Designing a minibinder against a Francisella tularensis IF-2 domain protein

The target is a translation initiation factor IF-2 N-terminal domain-containing protein from Francisella tularensis, and the sequence used here may be just one domain of it.

Target sequence: AKKGNLKAPKVKKQEFPKPVENTVRTVEIHEGLTVSELAQKMAVKGAEIVQVLFNMGVMATINPSLDQDTAILIVEEMGHKYTLH

The starting binder, a helical protein of 74 residues: MSREERLRRRFERLARRLERVARLVGSPGEQRSVRLAIELHTEDIDEDPGVAEEYARFLEKMIRFFERELRAMQ

Modelled complex:
């Protein structure tokens, strides 16, 4: 578990690439990608993905298996790049 | 009981409250999303108990969202 000194400081600016870790990753998005799998690929906790979706106002569309458009939104919101498979 | 157990119990109480208020005012999609949210937060706490306090605060935020909706219906 990563309990380092990073509490994802919210620097307040709009956000652009703002990875919680110190690396931008390229995430492969395939059909059937689950929230847990996406969290592992981005090195974040599964609940954090749900928190991002709630804060974006899309609570009613959260499913265990993410459609491709939703996965793209999450990856970009969290500061990463993606490829589609 | 230990601090981690107290924080985990507080999280669990908030999760039950969140499920109740979402059942009263949430759409079916929101109710499913609440159940998924609780499941994922619980799994994360099982792996890293140190996040329980922070995650409880997020559940409080969700509860406030639904309580505002309930109030608006009345």
């Amino acid at each position: 578990a990563k309990k380092g000194n990073l509490k994802a400081p919210k620097v307040k600016k709009q956000e652009f690439p703002k990875p919680v870790e110190n690396t931008v990753r390229t995430v492969e998005i395939h059909e059937g990608l689950t929230v847990s799998e996406l969290a592992q690929k981005m090195a974040v906790k599964g609940a954090e993905i749900v928190q991002v979706l709630f804060n974006m106002g899309v609570m009613a569309t959260i499913n265990p298996s993410l459609d491709q458009d939703t996965a793209i939104l999450i990856v970009e919101e969290m500061g990463h790049k993606y490829t589609l498979h | 009981m230990s601090r981690e157990e107290r924080l985990r119990r507080r999280f669990e109480r908030l999760a039950r409250r969140l499920e109740r208020v979402a059942r009263l005012v949430g759409s079916p999609g929101e109710q499913r999303s609440v159940r998924l949210a609780i499941e994922l937060h619980t799994e994360d706490i099982d792996e890293d108990p140190g996040v329980a306090e922070e995650y409880a605060r997020f559940l409080e935020k969700m509860i406030r969202f639904f309580e505002r909706e309930l109030r608006a219906m009345q």

The site on the target combines hydrophobic side chains (V35, V50, F54, M59, I62 and P64), small residues that let a partner approach the backbone (G46, A47 and A60), and polar or charged ones (K45, Q51, N55 and N63). The binder faces it with helices 2 and 3 and the loop between them. All structures and outcomes here are computed, and none has been checked by experiment. Each candidate adds mutations to the running best, which at first is the starting binder.

Q: Binder G29 in helix 2 only grazes target A60, and binder E54 in helix 3 has no lasting contact. What does G29A/E54R do?

A: Predicted affinity increases, and this becomes the running best. A29 rests against target A60, and R54 forms a salt bridge with target E48. Alanine favors a helix more than glycine does, and arginine complements the nearby acid, so either mutation could be responsible.

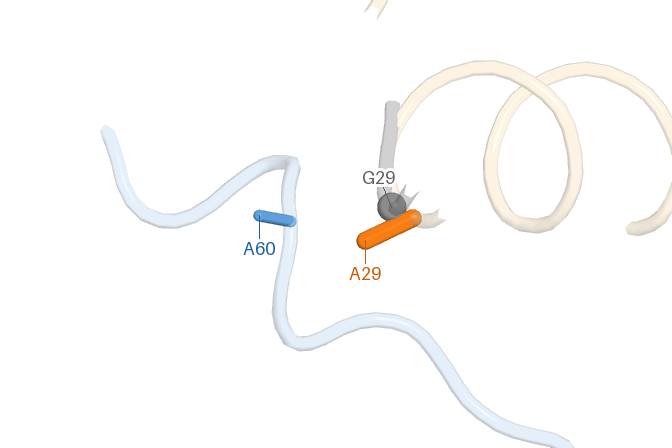
G29A beside target A60, with the old side chain in gray, the new one in orange and target residues in blue. These views use one predicted model apiece and draw its polar contacts as dashes; the text goes by what most predictions agree on, which may be fewer bonds.

Q: Binder Y55 in helix 3 lies against target A47. How does Y55R fare?

A: It is predicted to bind worse. Arginine only brushes target K45 and A47, and new salt bridges from binder D44 and E47 to that lysine do not compensate. A flat ring probably covers the small alanine better than a flexible, charged chain.

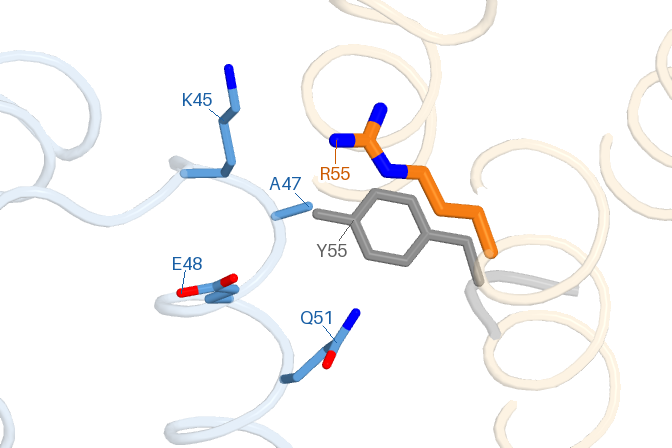
Y55R with target K45, A47, E48 and Q51.

Q: Binder V51 in helix 3 leans on target K45. What follows from V51Q?

A: Predicted binding is weaker. Glutamine finds no stable partner, and target K45 trades its salt bridge with binder D48 for one with binder E47. Valine may help position the lysine by supporting its hydrocarbon stem.

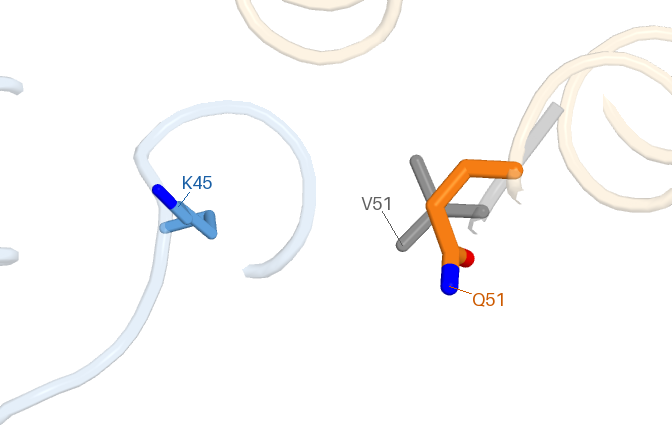
V51Q with target K45.

Q: Binder L40 in helix 2 covers target G46 and A47, while binder F58 in helix 3 meets target Q51 and F54. What about L40K/F58D?

A: Predicted affinity decreases sharply. The binder cannot be placed reliably, so there are no new contacts to read. Burying charge where hydrophobic groups sat is a likely cost, though the two mutations cannot be separated.

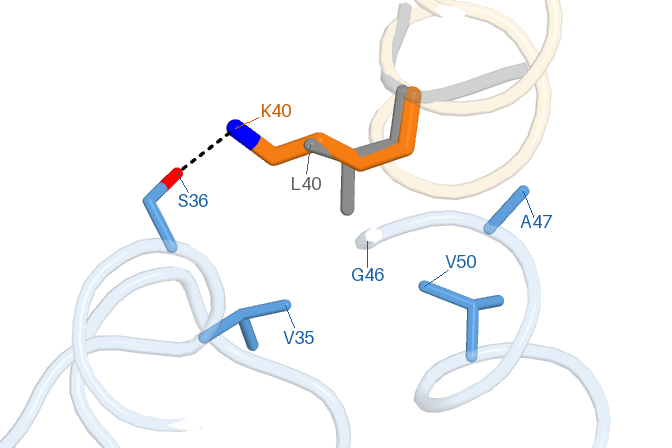
L40K with target V35, S36, G46, A47 and V50.

Q: Binder A29 touches target A60. What is the effect of A29K?

A: Predicted affinity is about unchanged, and the running best keeps alanine. Lysine makes only glancing contact with target A60, which suggests that close packing here contributes little.

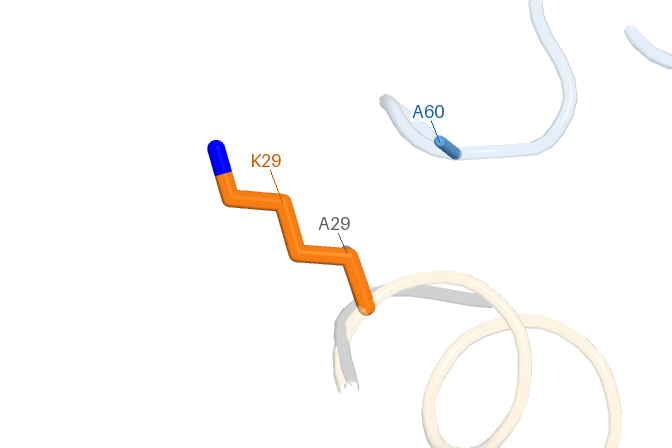
A29K with target A60.

Q: Binder D44 in helix 2 contacts target K45 and hydrogen-bonds to the backbone of target A47. Binder F66 in helix 3 touches target M59. How does D44R/F66Y compare?

A: It comes out far behind in the prediction, with no dependable bound arrangement. Arginine cannot accept a backbone hydrogen bond as aspartate can, and it may be repelled by target K45. The tyrosine hydroxyl could add a cost of its own.

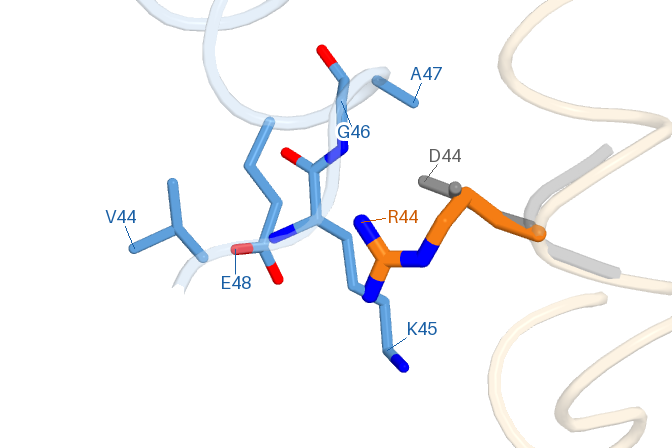
D44R, overlaid on the earlier design's pose, with target V44, K45, G46, A47 and E48.

Q: Binder S33 in helix 2 sits against target M59 and I62 and hydrogen-bonds to their backbone, while binder V51 supports target K45. What does S33T/V51L do?

A: Predicted affinity decreases. Threonine keeps serine's contacts, but leucine hardly reaches target K45, which loses its salt bridge to binder D48. Binder L36 also parts from target I62 and N63. Extra bulk at either position may disturb its neighbors.

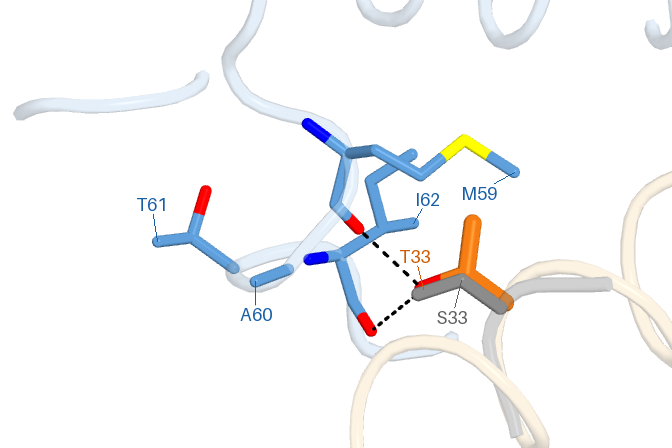
S33T with target M59, A60, T61 and I62.

Q: Binder L40 covers target G46 and A47. Its neighbor H41 touches target A47 and hydrogen-bonds to target Q51. What happens with L40V/H41L?

A: Predicted binding is much weaker. V40 contacts target V35, G46 and V50, and L41 still meets target A47, but the bond to target Q51 is gone, as is the salt bridge from binder R54 to target E48. Losing histidine's polar contact is a plausible cause, though it is not tested alone.

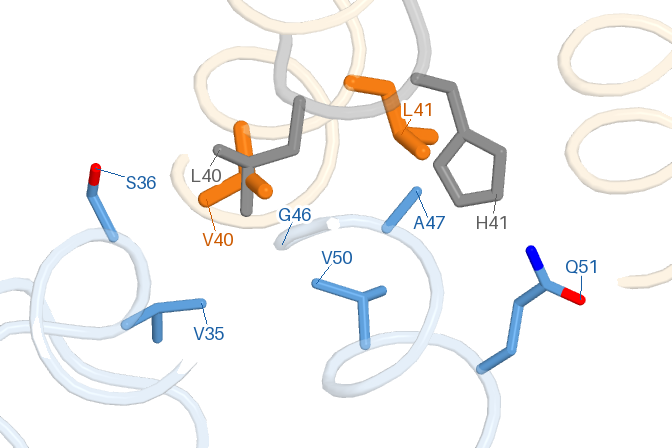
L40V/H41L with target V35, S36, G46, A47, V50 and Q51.

Q: With binder L40 over target G46 and A47, and binder R54 paired with target E48, how does L40K/R54H fare?

A: It is predicted to bind far worse, and its placement is uncertain. Both candidates carrying L40K behave this way, hinting that a charge fits poorly here, although each includes a second mutation.

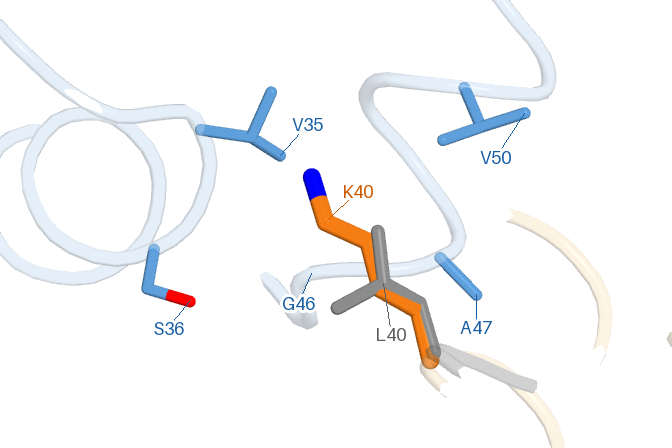
L40K, overlaid on the earlier design's pose, with target V35, S36, G46, A47 and V50.

Q: Binder L36 in helix 2 lies along the target loop of I62, N63 and P64. What does L36F bring?

A: The candidate comes out ahead in the prediction and becomes the running best. Phenylalanine keeps those contacts and also reaches target V35, while binder H41 picks up target V50. The larger ring appears to fill hydrophobic space that leucine leaves open.

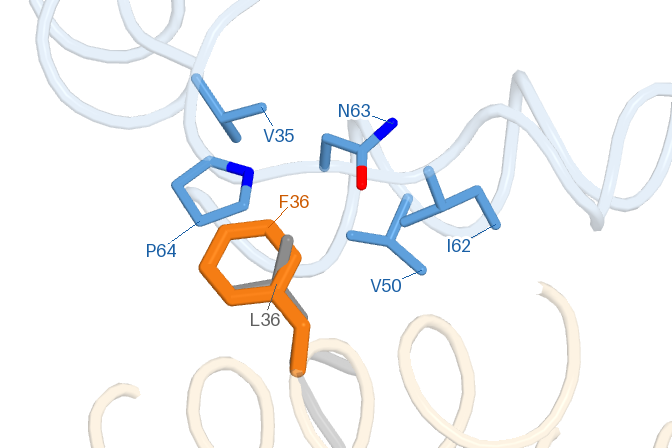
L36F with target V35, V50, I62, N63 and P64.

Q: Binder S33 touches target M59 and I62 and bonds to their backbone, and binder L40 now rests on target A47. What comes of S33A/L40V?

A: Predicted binding is stronger, and both mutations join the running best. A33 stays against target M59 and I62 without the hydrogen bonds, and V40 covers target G46 and A47. Binder F36 gains target V50, and binder F65 gains target M59. Smaller side chains may let the helices settle closer, though neither mutation can be credited alone. Valine's presence here also points toward H41L as the problem in L40V/H41L.

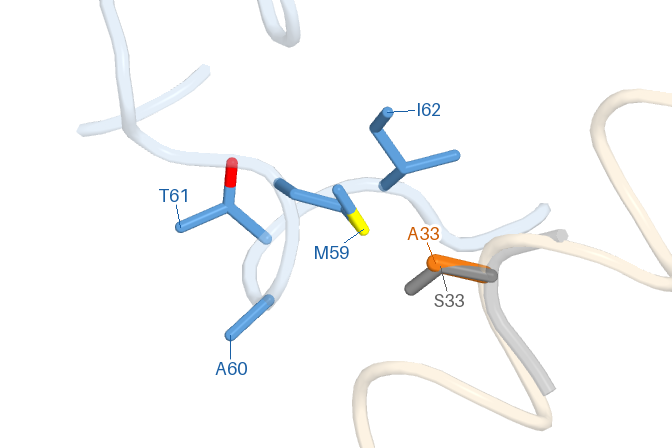
S33A with target M59, A60, T61 and I62.

Q: Binder F66 rests against target M59. What does F66Y do by itself?

A: Predicted affinity decreases. Tyrosine only skims target M59, binder F65 loses that methionine, and binder F36 loses target V50. The added hydroxyl probably suits this nonpolar contact poorly.

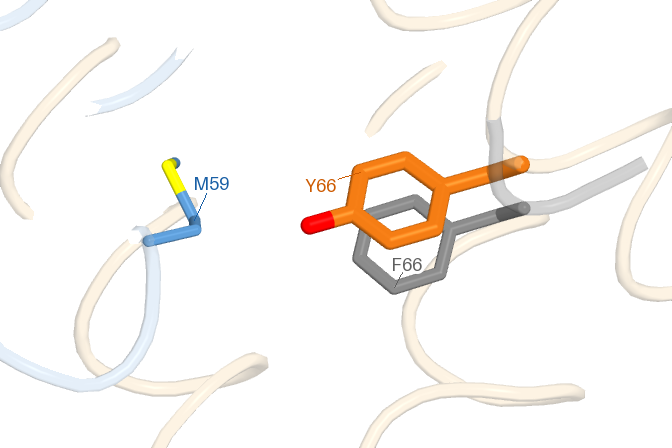
F66Y with target M59.

Q: Binder A33 meets target M59 and I62, and binder F36 spans target V35, V50, N63 and P64. How does A33V/F36L compare?

A: It falls far behind in the prediction, and no trustworthy complex emerges. Earlier designs dock with leucine at 36, so crowding by the branched valine is a reasonable suspicion, perhaps compounded by losing the ring.

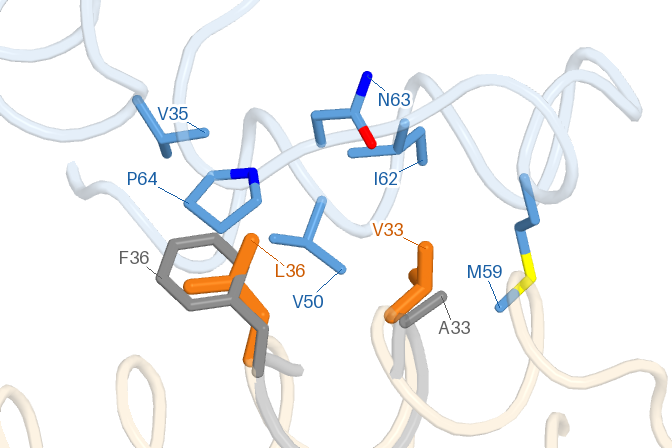
A33V/F36L with target V35, V50, M59, I62, N63 and P64.

Q: Binder M62 in helix 3 nestles against target F54 and M59. What follows from M62K?

A: The candidate is predicted to bind worse. Lysine keeps target F54 and hydrogen-bonds to target N55, but leaves target M59. Meanwhile binder K61 loses its own contacts with target F54 and N55. The new lysine seems merely to take over its neighbor's role, at the price of hydrophobic packing.

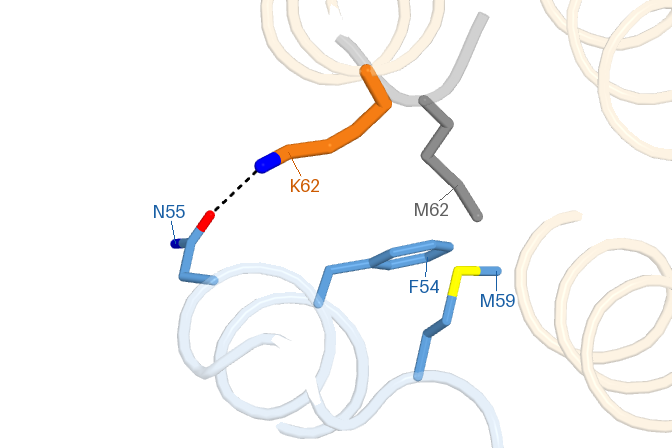
M62K with target F54, N55 and M59.

Q: Binder Y55 covers target A47, and binder F58 lies against target Q51 and F54. What about Y55R/F58Y?

A: Predicted binding is weaker. Both positions keep their partners, and Y58 adds a hydrogen bond to target N55. However, binder D44 loses its bond to the target backbone and replaces binder D48 in the salt bridge with target K45. Since Y55R alone also lowers predicted affinity, F58Y need not be at fault.

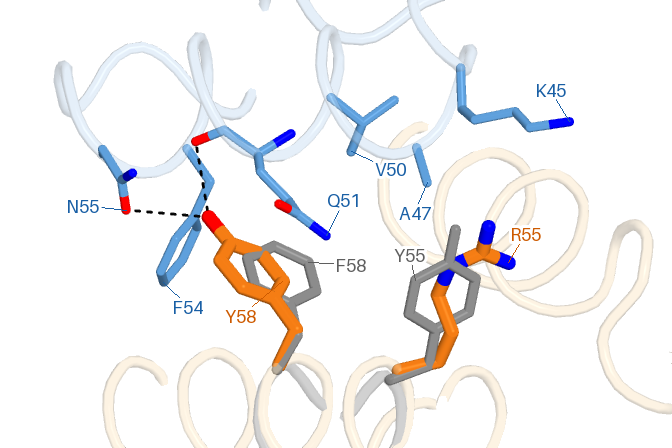
Y55R/F58Y, with the old binder overlaid on the new pose, beside target K45, A47, V50, Q51, F54 and N55.

Q: Binder A33 touches target M59 and I62, and binder Y55 touches target A47. What does A33G/Y55A do?

A: Predicted affinity decreases greatly. G33 just grazes target I62, and A55 holds no contact. The backbone bond from binder D44 and the salt bridge from binder D48 disappear too. Lost packing is the likely reason, and glycine may also loosen helix 2.

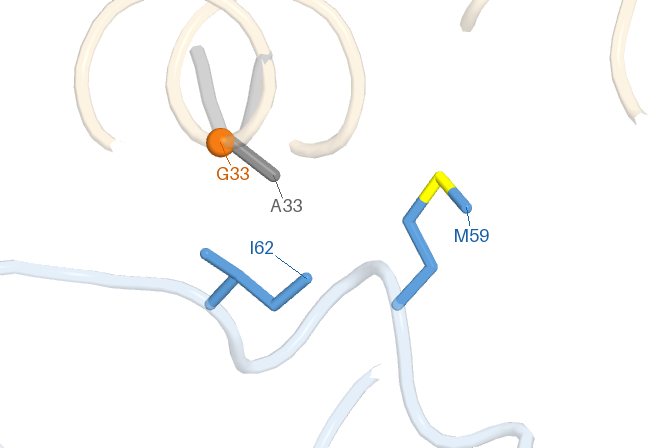
A33G with target M59 and I62.

Q: Binder Y55 meets target A47, and binder F58 meets target Q51 and F54. How does Y55D/F58A fare?

A: It is predicted to bind much worse, without a reliable position on the target. Removing both rings probably strips helix 3 of much of its contact surface, though each mutation's share is unknown.

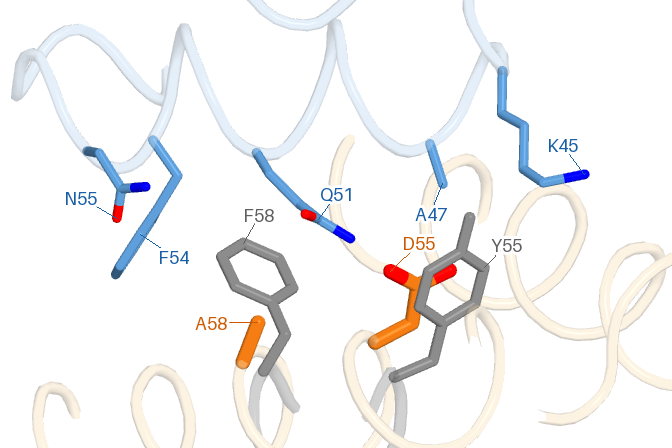
Y55D/F58A, overlaid on the earlier design's pose, with target K45, A47, Q51, F54 and N55.

The best design overall carries G29A/S33A/L36F/L40V/E54R. It is predicted to bind far better than the starting binder, and its interface is modelled with confidence.

Final sequence: MSREERLRRRFERLARRLERVARLVGSPAEQRAVRFAIEVHTEDIDEDPGVAERYARFLEKMIRFFERELRAMQ

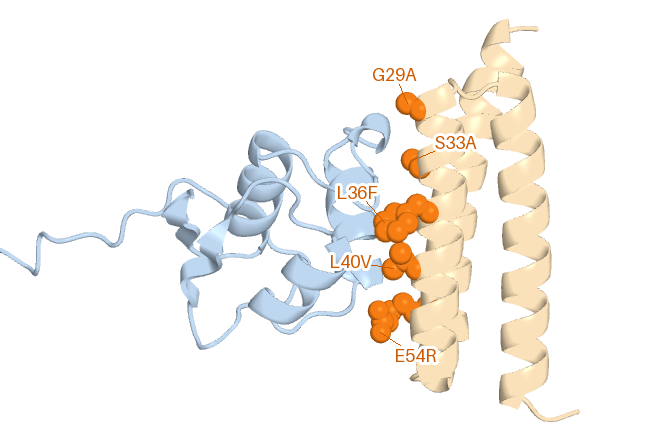
The final complex, with the target in pale blue, the binder in pale orange and side chains that differ from the start as orange spheres.

On binder helix 2, the predictions favor a large ring between compact nonpolar residues: F36 against target V35, V50, N63 and P64, A33 against target M59 and I62, and V40 over target G46 and A47. Of these gains, only that of F36 is isolated by a single mutation. Binder position 29 accepts alanine or lysine, and the salt bridge from binder R54 is not among the final contacts, so its value is uncertain.

On binder helix 3, they favor a broad hydrophobic and aromatic face, with V51 on target K45, Y55 on target A47, and F58, M62, F65 and F66 around target F54 and M59. The best design also keeps polar links from binder H41 to target Q51, binder D44 to the backbone of target A47, binder D48 to target K45, and binder K61 to target N55.

The predictions disfavor making this packing more polar, as V51Q, Y55R, M62K and F66Y each show. Paired mutations suggest, less firmly, avoiding glycine or branched side chains at binder position 33, lysine at 40, and the loss of H41, D44 or the ring at 58. On this surface, a new hydrogen bond or salt bridge is not expected to repay the loss of a close nonpolar fit.